# Reading a minibinder's interface with a peptidylprolyl isomerase

A tryptophan sits among other hydrophobic residues, flanked by lysines and arginines, at a site on a peptidylprolyl isomerase from Prymnesiophyceae. This enzyme is the target for a 72-residue minibinder. All structures and binding effects here come from computation, not experiment.

Target sequence: MTLRLAATLLLAAEAGALSLGAQYNRRAALQLSSSLAATSFSLIAPSAVFADEVTTTASGLKYIEVKEGTGLQPKAGQTVSVHYTGWLDDFDSEKKFDSSYDRRKPLQFAVGTGRVIKGWDEGLLGMKVGGKRRLIIPSELGYGTKGAGGIIPPGATLYFDVELLAVL

Starting binder: EEETEEERERRLPRRERKAMRKMRELAKERGVDDEYVEDFRALLLMGLPRARENPELVDELYEFGKKIVESQ

Predicted starting complex, target first:
Amino acid sequence: MTLRLAATLLLAAEAGALSLGAQYNRRAALQLSSSLAATSFSLIAPSAVFADEVTTTASGLKYIEVKEGTGLQPKAGQTVSVHYTGWLDDFDSEKKFDSSYDRRKPLQFAVGTGRVIKGWDEGLLGMKVGGKRRLIIPSELGYGTKGAGGIIPPGATLYFDVELLAVL
Amino acid sequence: EEETEEERERRLPRRERKAMRKMRELAKERGVDDEYVEDFRALLLMGLPRARENPELVDELYEFGKKIVESQ
């Protein structure tokens, strides 16, 4: 039996999504090393590359890295260009409150300088251009107990899709 | 149930509403698309909790938006 049966483990990584939902991470499971059984070990996708993993930072910001960018990472004070959609109840829910896509123009602002809600300053500073994140922003990092004039209720958790388009 | 954009604008604090009127007048004078005014409203909304702590931020955001409009 050749070590090409270890390639069955690679295909089983795609079918092995049955065990956990890892089926969504087929690209991370795709390994093409043609060497022996050690190839099978190098082809095991680390769970840390799964796009649906929720990260919680020390501030309480939560995010899902949907796509890691390959471009510049912004520094505080730099102007960024960002596309976004925001919801009150959950991602993709009926309670969309804003979207730059509806205006067909990205939002531009100096990141990390206290010009946007805290969850955005933190969440975007950790991105690279070309990246996409889903941010889950507790009210302490958003609009707090006061909300925003009938648009954002008091105490609301915010759900944002964000795409970092550029550092200007 | 959801408010119109104009109704939402009227619920903004006074300093933000004044900045919106100034930006709308500037956009009209420069003949630029209403999208720039809408982008500025989104920026004011996104910065609203920060402006509560530092009201001068509204003027800073206005000058930022003005530079964008004037570069068109």

Each candidate mutates the template, the best design so far, and is compared with it. Below, residue numbers up to 72 belong to the binder and higher ones to the target.

## L43F+F64I

What happens when a phenylalanine is added to the binder's second helix and another is removed from its third?

The candidate comes out far behind in the prediction. Phe43 rests on target Leu107 and Phe109, which Leu43 only brushed. However, Phe64 lay against Thr79, Gln108 and Phe109, whereas Ile64 merely grazes Arg115. The lost packing may outweigh the gain.

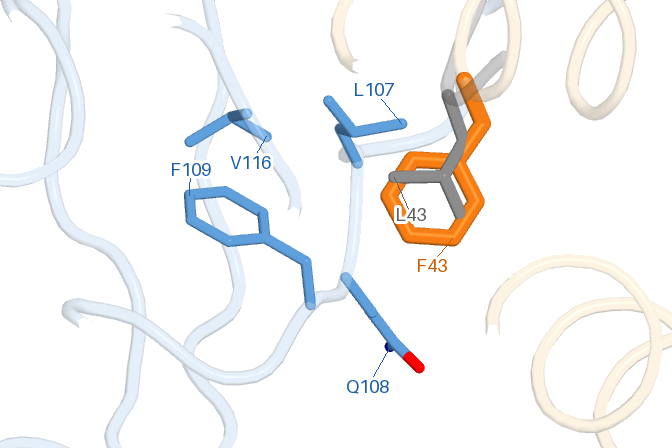
L43F beside Leu107, Gln108, Phe109 and Val116, with the old side chain gray, the new one orange and target residues blue. The close-ups each come from a single predicted structure, whose polar contacts are dashed; the text follows the consensus of the predictions, so the two can differ.

## E16M

Does replacing a first-helix glutamate with methionine matter?

This candidate comes out ahead in the prediction and becomes the template. Neither side chain touches the target steadily, although binder Leu48 now meets target Ala148. Any benefit is presumably indirect.

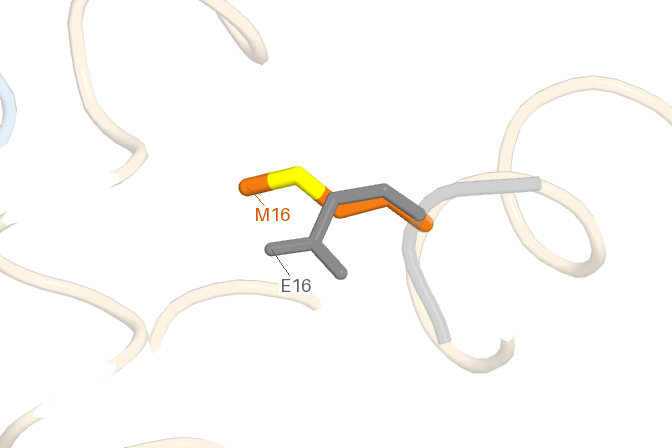
E16M, with no target residue near enough to draw.

## D39Y+G47M

How do two larger side chains fare in the second helix?

The prediction puts them far behind. Asp39 formed a salt bridge with target Arg103 and leaned on Lys105, while Gly47 skimmed Arg115 and Val116. The candidate cannot be placed reliably on the target, so crowding is only a guess.

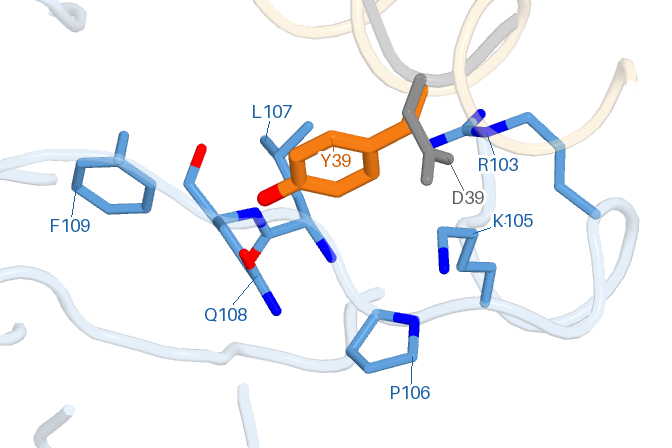
D39Y laid onto the template's pose, near target Arg103, Lys105 and Leu107.

## E3D+L45F

What follows from a shorter acid near the N-terminus and a ring at position 45?

The pair comes out ahead in the prediction, and both mutations enter the template. Leu45 touched target Tyr143 and Ile151. Phe45 keeps those contacts and the backbone hydrogen bond to Tyr143, and adds Phe97, Ala148 and Ile152. A broad ring plausibly suits this hydrophobic patch, though E3D, which removes a faint Ile151 contact, may contribute. Binder Asp39 also gains a salt bridge to Lys105.

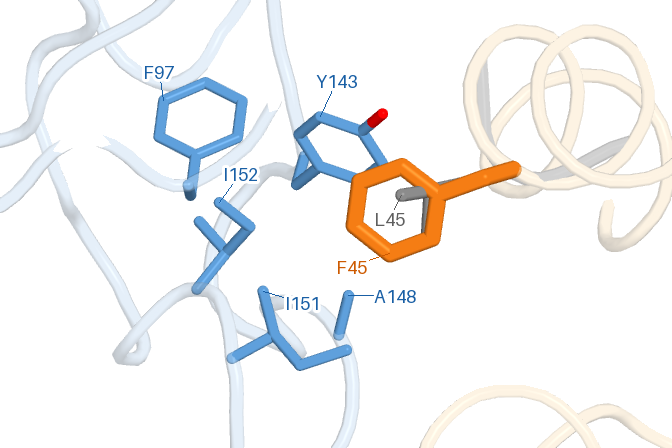
L45F among target Phe97, Tyr143, Ala148, Ile151 and Ile152.

## R11F+G47R

What if the first helix gives up an arginine and the second gains one?

The result falls far behind in the prediction. Phe11 lies on target Gly149, as Arg11 did. Arg47 hydrogen-bonds to the backbone of Arg115 but brings two positive charges together, and binder Arg8, Tyr36 and Leu48 lose contacts. Both candidates replacing Gly47 fare badly, suggesting limited room, though each carries another mutation.

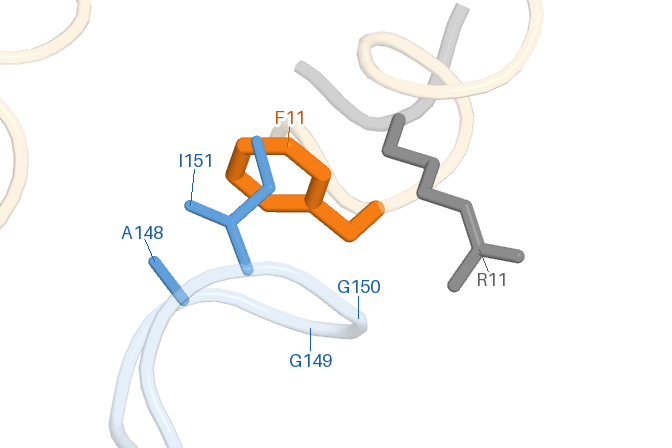
R11F near target Ala148, Gly149, Gly150 and Ile151.

## F45L+R52M

How does restoring Leu45 combine with methionine at position 52?

This combination lands far behind in the prediction. Leu45 keeps the backbone bond to target Tyr143 without the ring's packing. Met52 makes no lasting contact, whereas Arg52 lay along Lys146 and hydrogen-bonded to the Gly147 backbone. Either loss could matter.

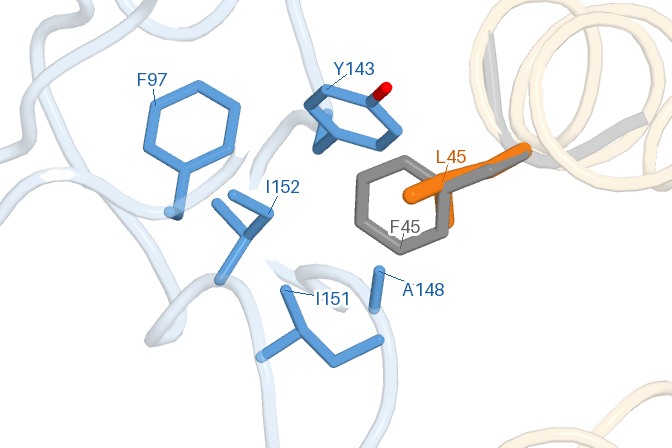
F45L facing target Phe97, Tyr143, Ile151 and Ile152.

## E35Q+R52W

Can glutamine and tryptophan stand in for two charged residues in the second helix?

They come out behind in the prediction. Gln35, like Glu35, scarcely reaches target Lys105. Trp52 covers Lys146 and Gly147 but lacks the backbone hydrogen bond, as Met52 did, hinting that arginine's reach and donor groups help. Binder Asp39 also loses its bridge to Arg103, and Tyr36 leaves Lys105.

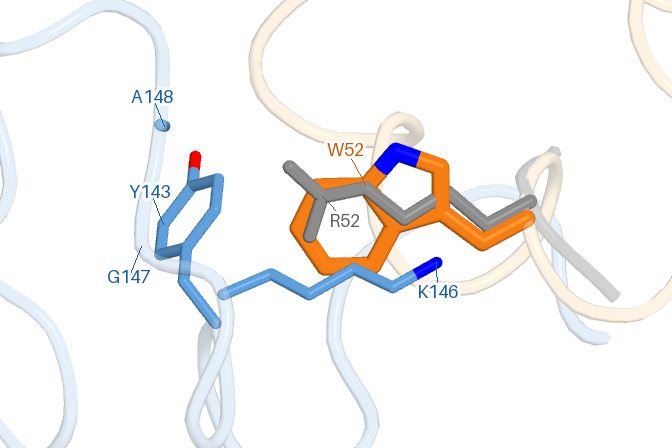
R52W beside target Tyr143, Lys146, Gly147 and Ala148.

## E35D

What does shortening the acid at position 35 do?

The prediction is essentially unchanged, and the template stays. Both acids only brush target Lys105, so there is probably little to lose.

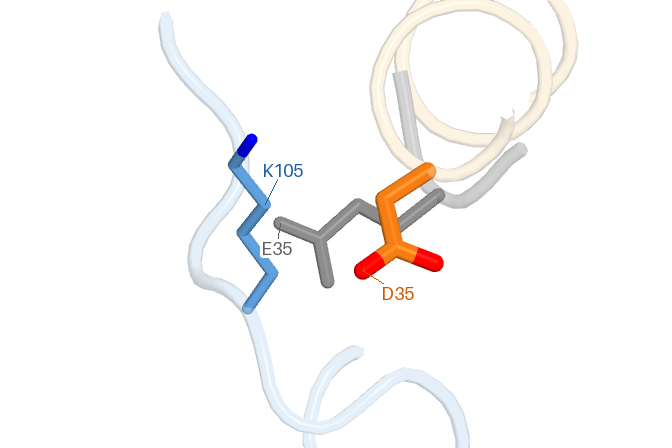
E35D near target Lys105.

## D3A+P49R

What comes of alanine at position 3 and arginine in place of the second helix's proline?

The candidate ends far behind in the prediction. Position 3 stays clear of the target. Pro49 nestled against target Ile117 and Tyr143; Arg49 keeps Tyr143 but leaves Ile117, hydrogen-bonding to the backbones of Ser139, Glu140 and Gly142. Binder Asp39 loses its Arg103 bridge, though Glu5 and Arg8 form new ones. Compact hydrophobic packing may be worth more here than added polar bonds.

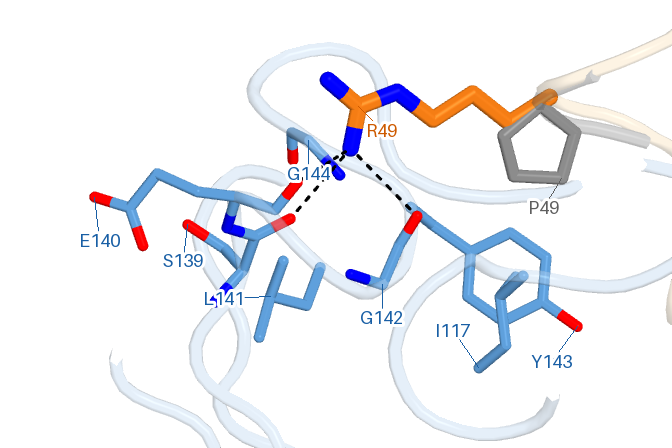
P49R near target Ile117, Ser139, Glu140, Gly142 and Tyr143.

## E1K+D3N

Does a less acidic N-terminus make a difference?

It comes out about level in the prediction and is not kept. Neither position holds on to the target before or after. Binder Arg8 gains a salt bridge to target Asp98, with no evident benefit.

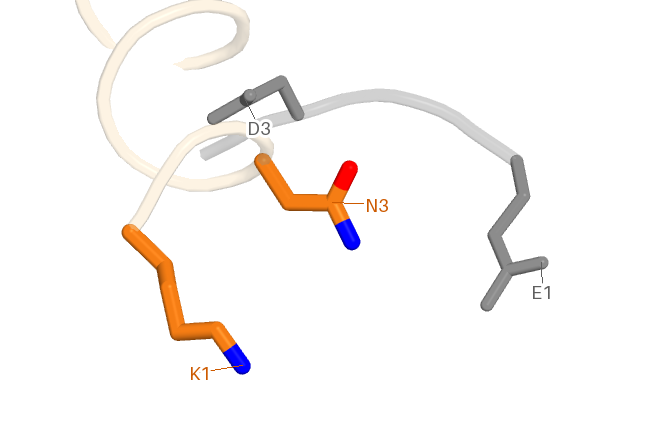
E1K+D3N, with the old binder laid onto the new pose and no target residue close enough to draw.

## R8W

How does tryptophan do at position 8, in the first helix?

R8W comes out behind in the prediction. Trp8 retains Arg8's contact with target Ile151 but drops its hydrogen bond to the Phe97 backbone. That loss or the ring's bulk may be responsible, despite new bonds from binder Glu35 and Tyr36 to Lys105.

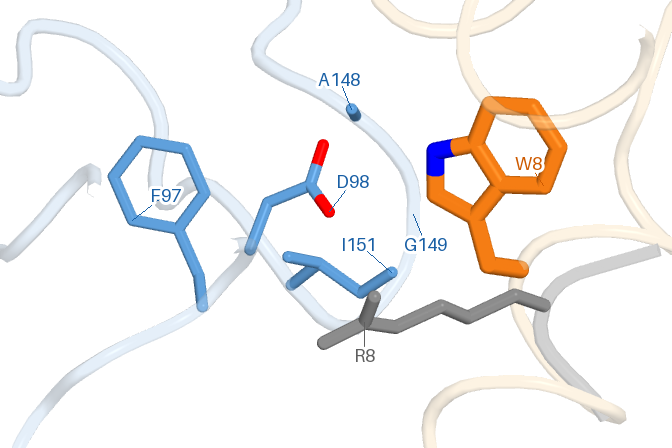
R8W near target Phe97, Asp98 and Ile151.

## E2I+F45Q

What if position 2 turns hydrophobic while position 45 turns polar?

The prediction is roughly a tie, leaving the template in place. Gln45 keeps only the backbone bond to target Tyr143, while Ile2 newly settles against Lys96 and Phe97, and binder Arg8 pairs with Asp98. These gains may offset the lost ring, or the ring may matter less than its contacts suggest.

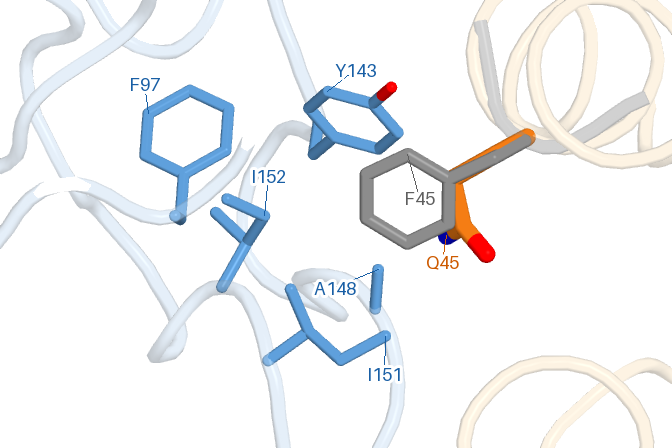
F45Q facing target Phe97, Tyr143, Ile151 and Ile152.

## L43V+E60V

How do valines fare in the second and third helices?

Together they slip behind in the prediction. Val43 touches target Leu107 more firmly than Leu43 did, but Val60 hardly reaches Arg115, with which Glu60 formed a salt bridge. Valine is also a poor helix former, so the cost could lie within the binder.

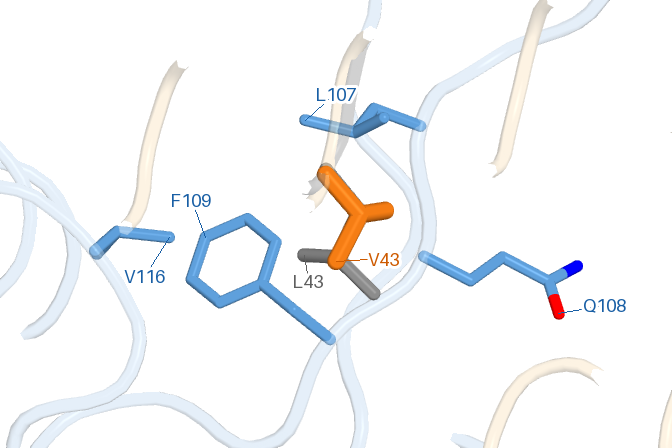
L43V beside target Leu107, Gln108, Phe109 and Val116.

## L48A

What is the effect of trimming Leu48 to alanine?

The smaller residue leaves the candidate behind in the prediction. Leu48 rested on target Ala148, while Ala48 only grazes Tyr143. The binder shifts, and its Arg8 lets go of Phe97 and Ile151. Leucine's bulk appears to help seat the binder.

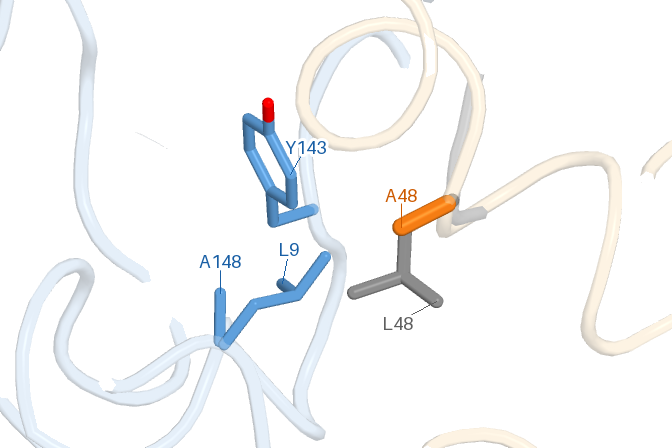
L48A near target Tyr143 and Ala148.

## E35D+R50Y

What happens when Asp35 is paired with tyrosine at position 50?

In the prediction, the pair comes out behind. Arg50 lay against target Gly114 and Lys118, hydrogen-bonded to the Val116 backbone and formed a salt bridge with Asp121. Tyr50 packs along that stretch but makes neither bond, and binder Met46 loses Tyr84. Asp35 now leans on Lys105; since E35D alone was neutral, R50Y is the likelier cause.

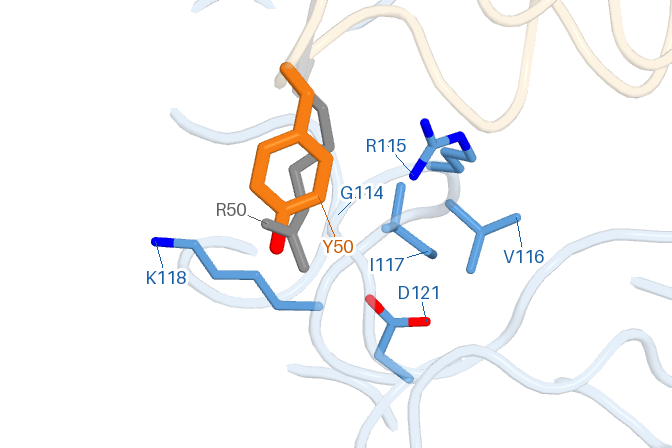
R50Y beside target Gly114, Val116, Lys118 and Asp121.

## D39E+L57D

Do a longer acid at position 39 and a new acid in the third helix change things?

The candidate draws about even in the prediction and is set aside. Glu39 keeps the bridge to target Lys105, trading Arg103 for Leu107 packing and a hydrogen bond to the Gln108 backbone. Asp57 largely gives up Leu57's contact with Arg115, which binder Glu60 now lies against. These exchanges may cancel.

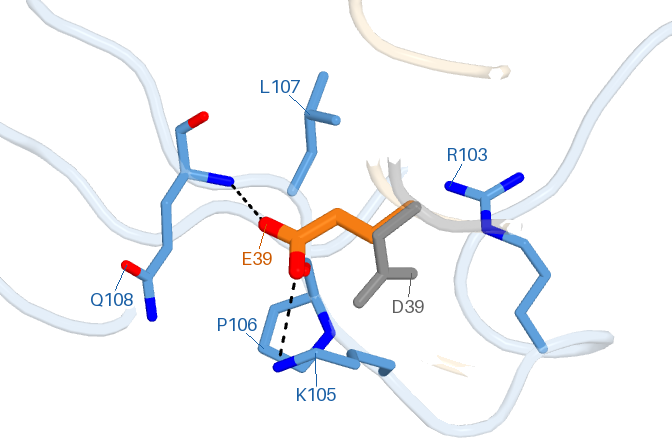
D39E near target Arg103, Lys105, Leu107 and Gln108.

## E60H

What does histidine do at position 60, in the third helix?

The prediction hardly moves, so the template keeps Glu60. His60 loses the salt bridge to target Arg115, while binder Glu35 gains one to Lys105. The Arg115 bridge seems dispensable, and is unlikely by itself to explain the L43V+E60V result.

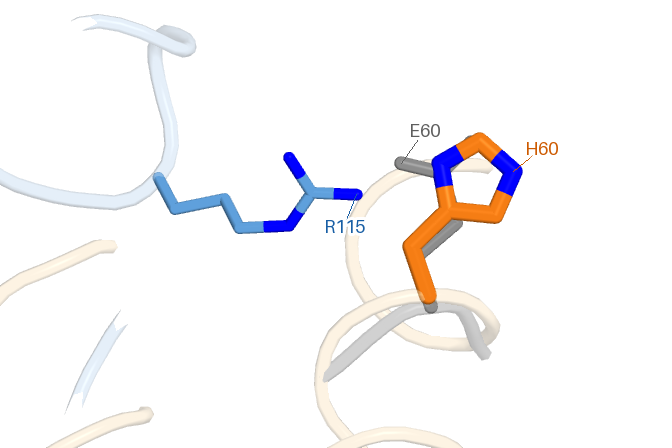
E60H beside target Arg115.

## P13A+D39N

What follows from replacing the first helix's proline and neutralizing Asp39?

This candidate moves ahead in the prediction and becomes the template. Asn39 exchanges salt bridges with target Arg103 and Lys105 for hydrogen bonds to Arg103 and the Pro106 backbone; its amide can donate as well as accept. Position 13 has no steady target contact, but alanine may regularize the helix. Binder Glu5 now pairs with Lys146 and Glu35 meets Arg103, while Arg8 releases Phe97 and Ile151, showing those contacts are not essential. Neither mutation can claim sole credit.

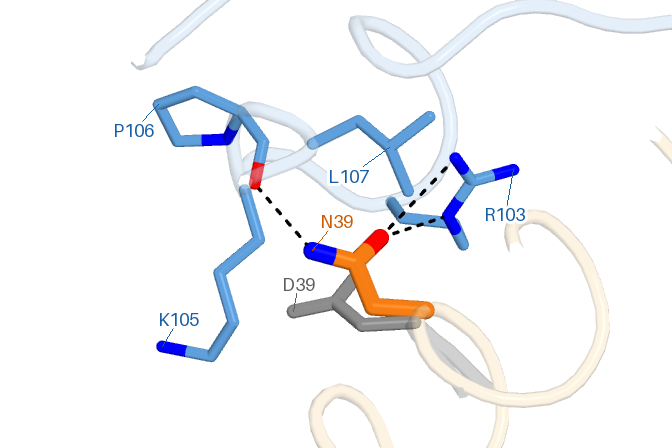
D39N near target Arg103, Lys105 and Pro106.

## N39Y+E60Y

How do tyrosines fare at positions 39 and 60?

They come out behind in the prediction. Tyr39 abandons the bonds to target Arg103 and Pro106 for Leu107 packing and a hydrogen bond to the Gln108 backbone. Tyr60 rests on Arg115 without a salt bridge. Given the neutral E60H result and the poor showing of D39Y+G47M, Tyr39 is the stronger suspect, though it is never tested alone.

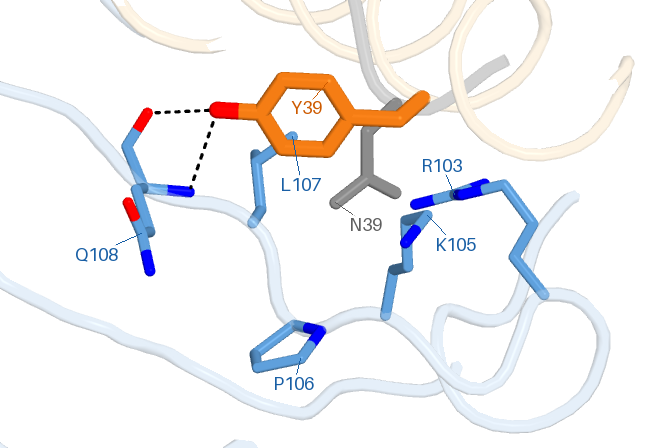
N39Y near target Arg103, Pro106, Leu107 and Gln108.

## What the target wants

The best design carries E3D+P13A+E16M+D39N+L45F. It comes out far ahead of the start in the prediction, with a confidently modelled interface.

Final binder: EEDTEEERERRLARRMRKAMRKMRELAKERGVDDEYVENFRALLFMGLPRARENPELVDELYEFGKKIVESQ

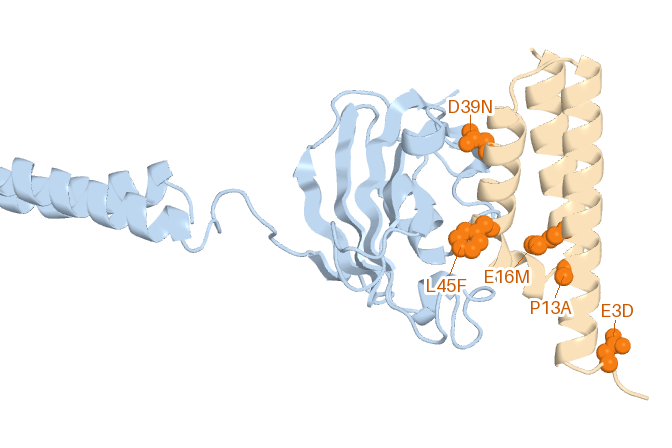
The final complex, with the target pale blue, the binder pale orange and side chains that differ from the start as orange spheres.

The predictions favor a hydrophobic center on the binder's second helix. Met46, never mutated, sits against target Tyr84, Val116, Ile117, Trp120 and Phe160, and its backbone hydrogen-bonds to that of Ile117. Around it, they favor bulky Leu48 on Tyr143 and Ala148, compact Pro49 on Ile117 and Tyr143, and Phe45 in the patch around Phe97, although glutamine there is tolerated alongside Ile2. On the third helix, Phe64 covers Thr79, Gln108 and Phe109.

At the rim, the predictions favor arginine at position 50, reaching target Asp121 and the Val116 backbone, and at position 52, reaching the Gly147 backbone. Position 39 seems to suit a modest polar side chain near Arg103 and Lys105. The N-terminus and position 60 allow some variation, and positions without direct contact, such as 16, can still matter.

The predictions weigh against trimming Leu48 or putting tryptophan at position 8. With less certainty, because these mutations come in pairs, they also disfavor enlarging Gly47, placing tyrosine at 39, and replacing Pro49, Arg50, Arg52 or Phe64.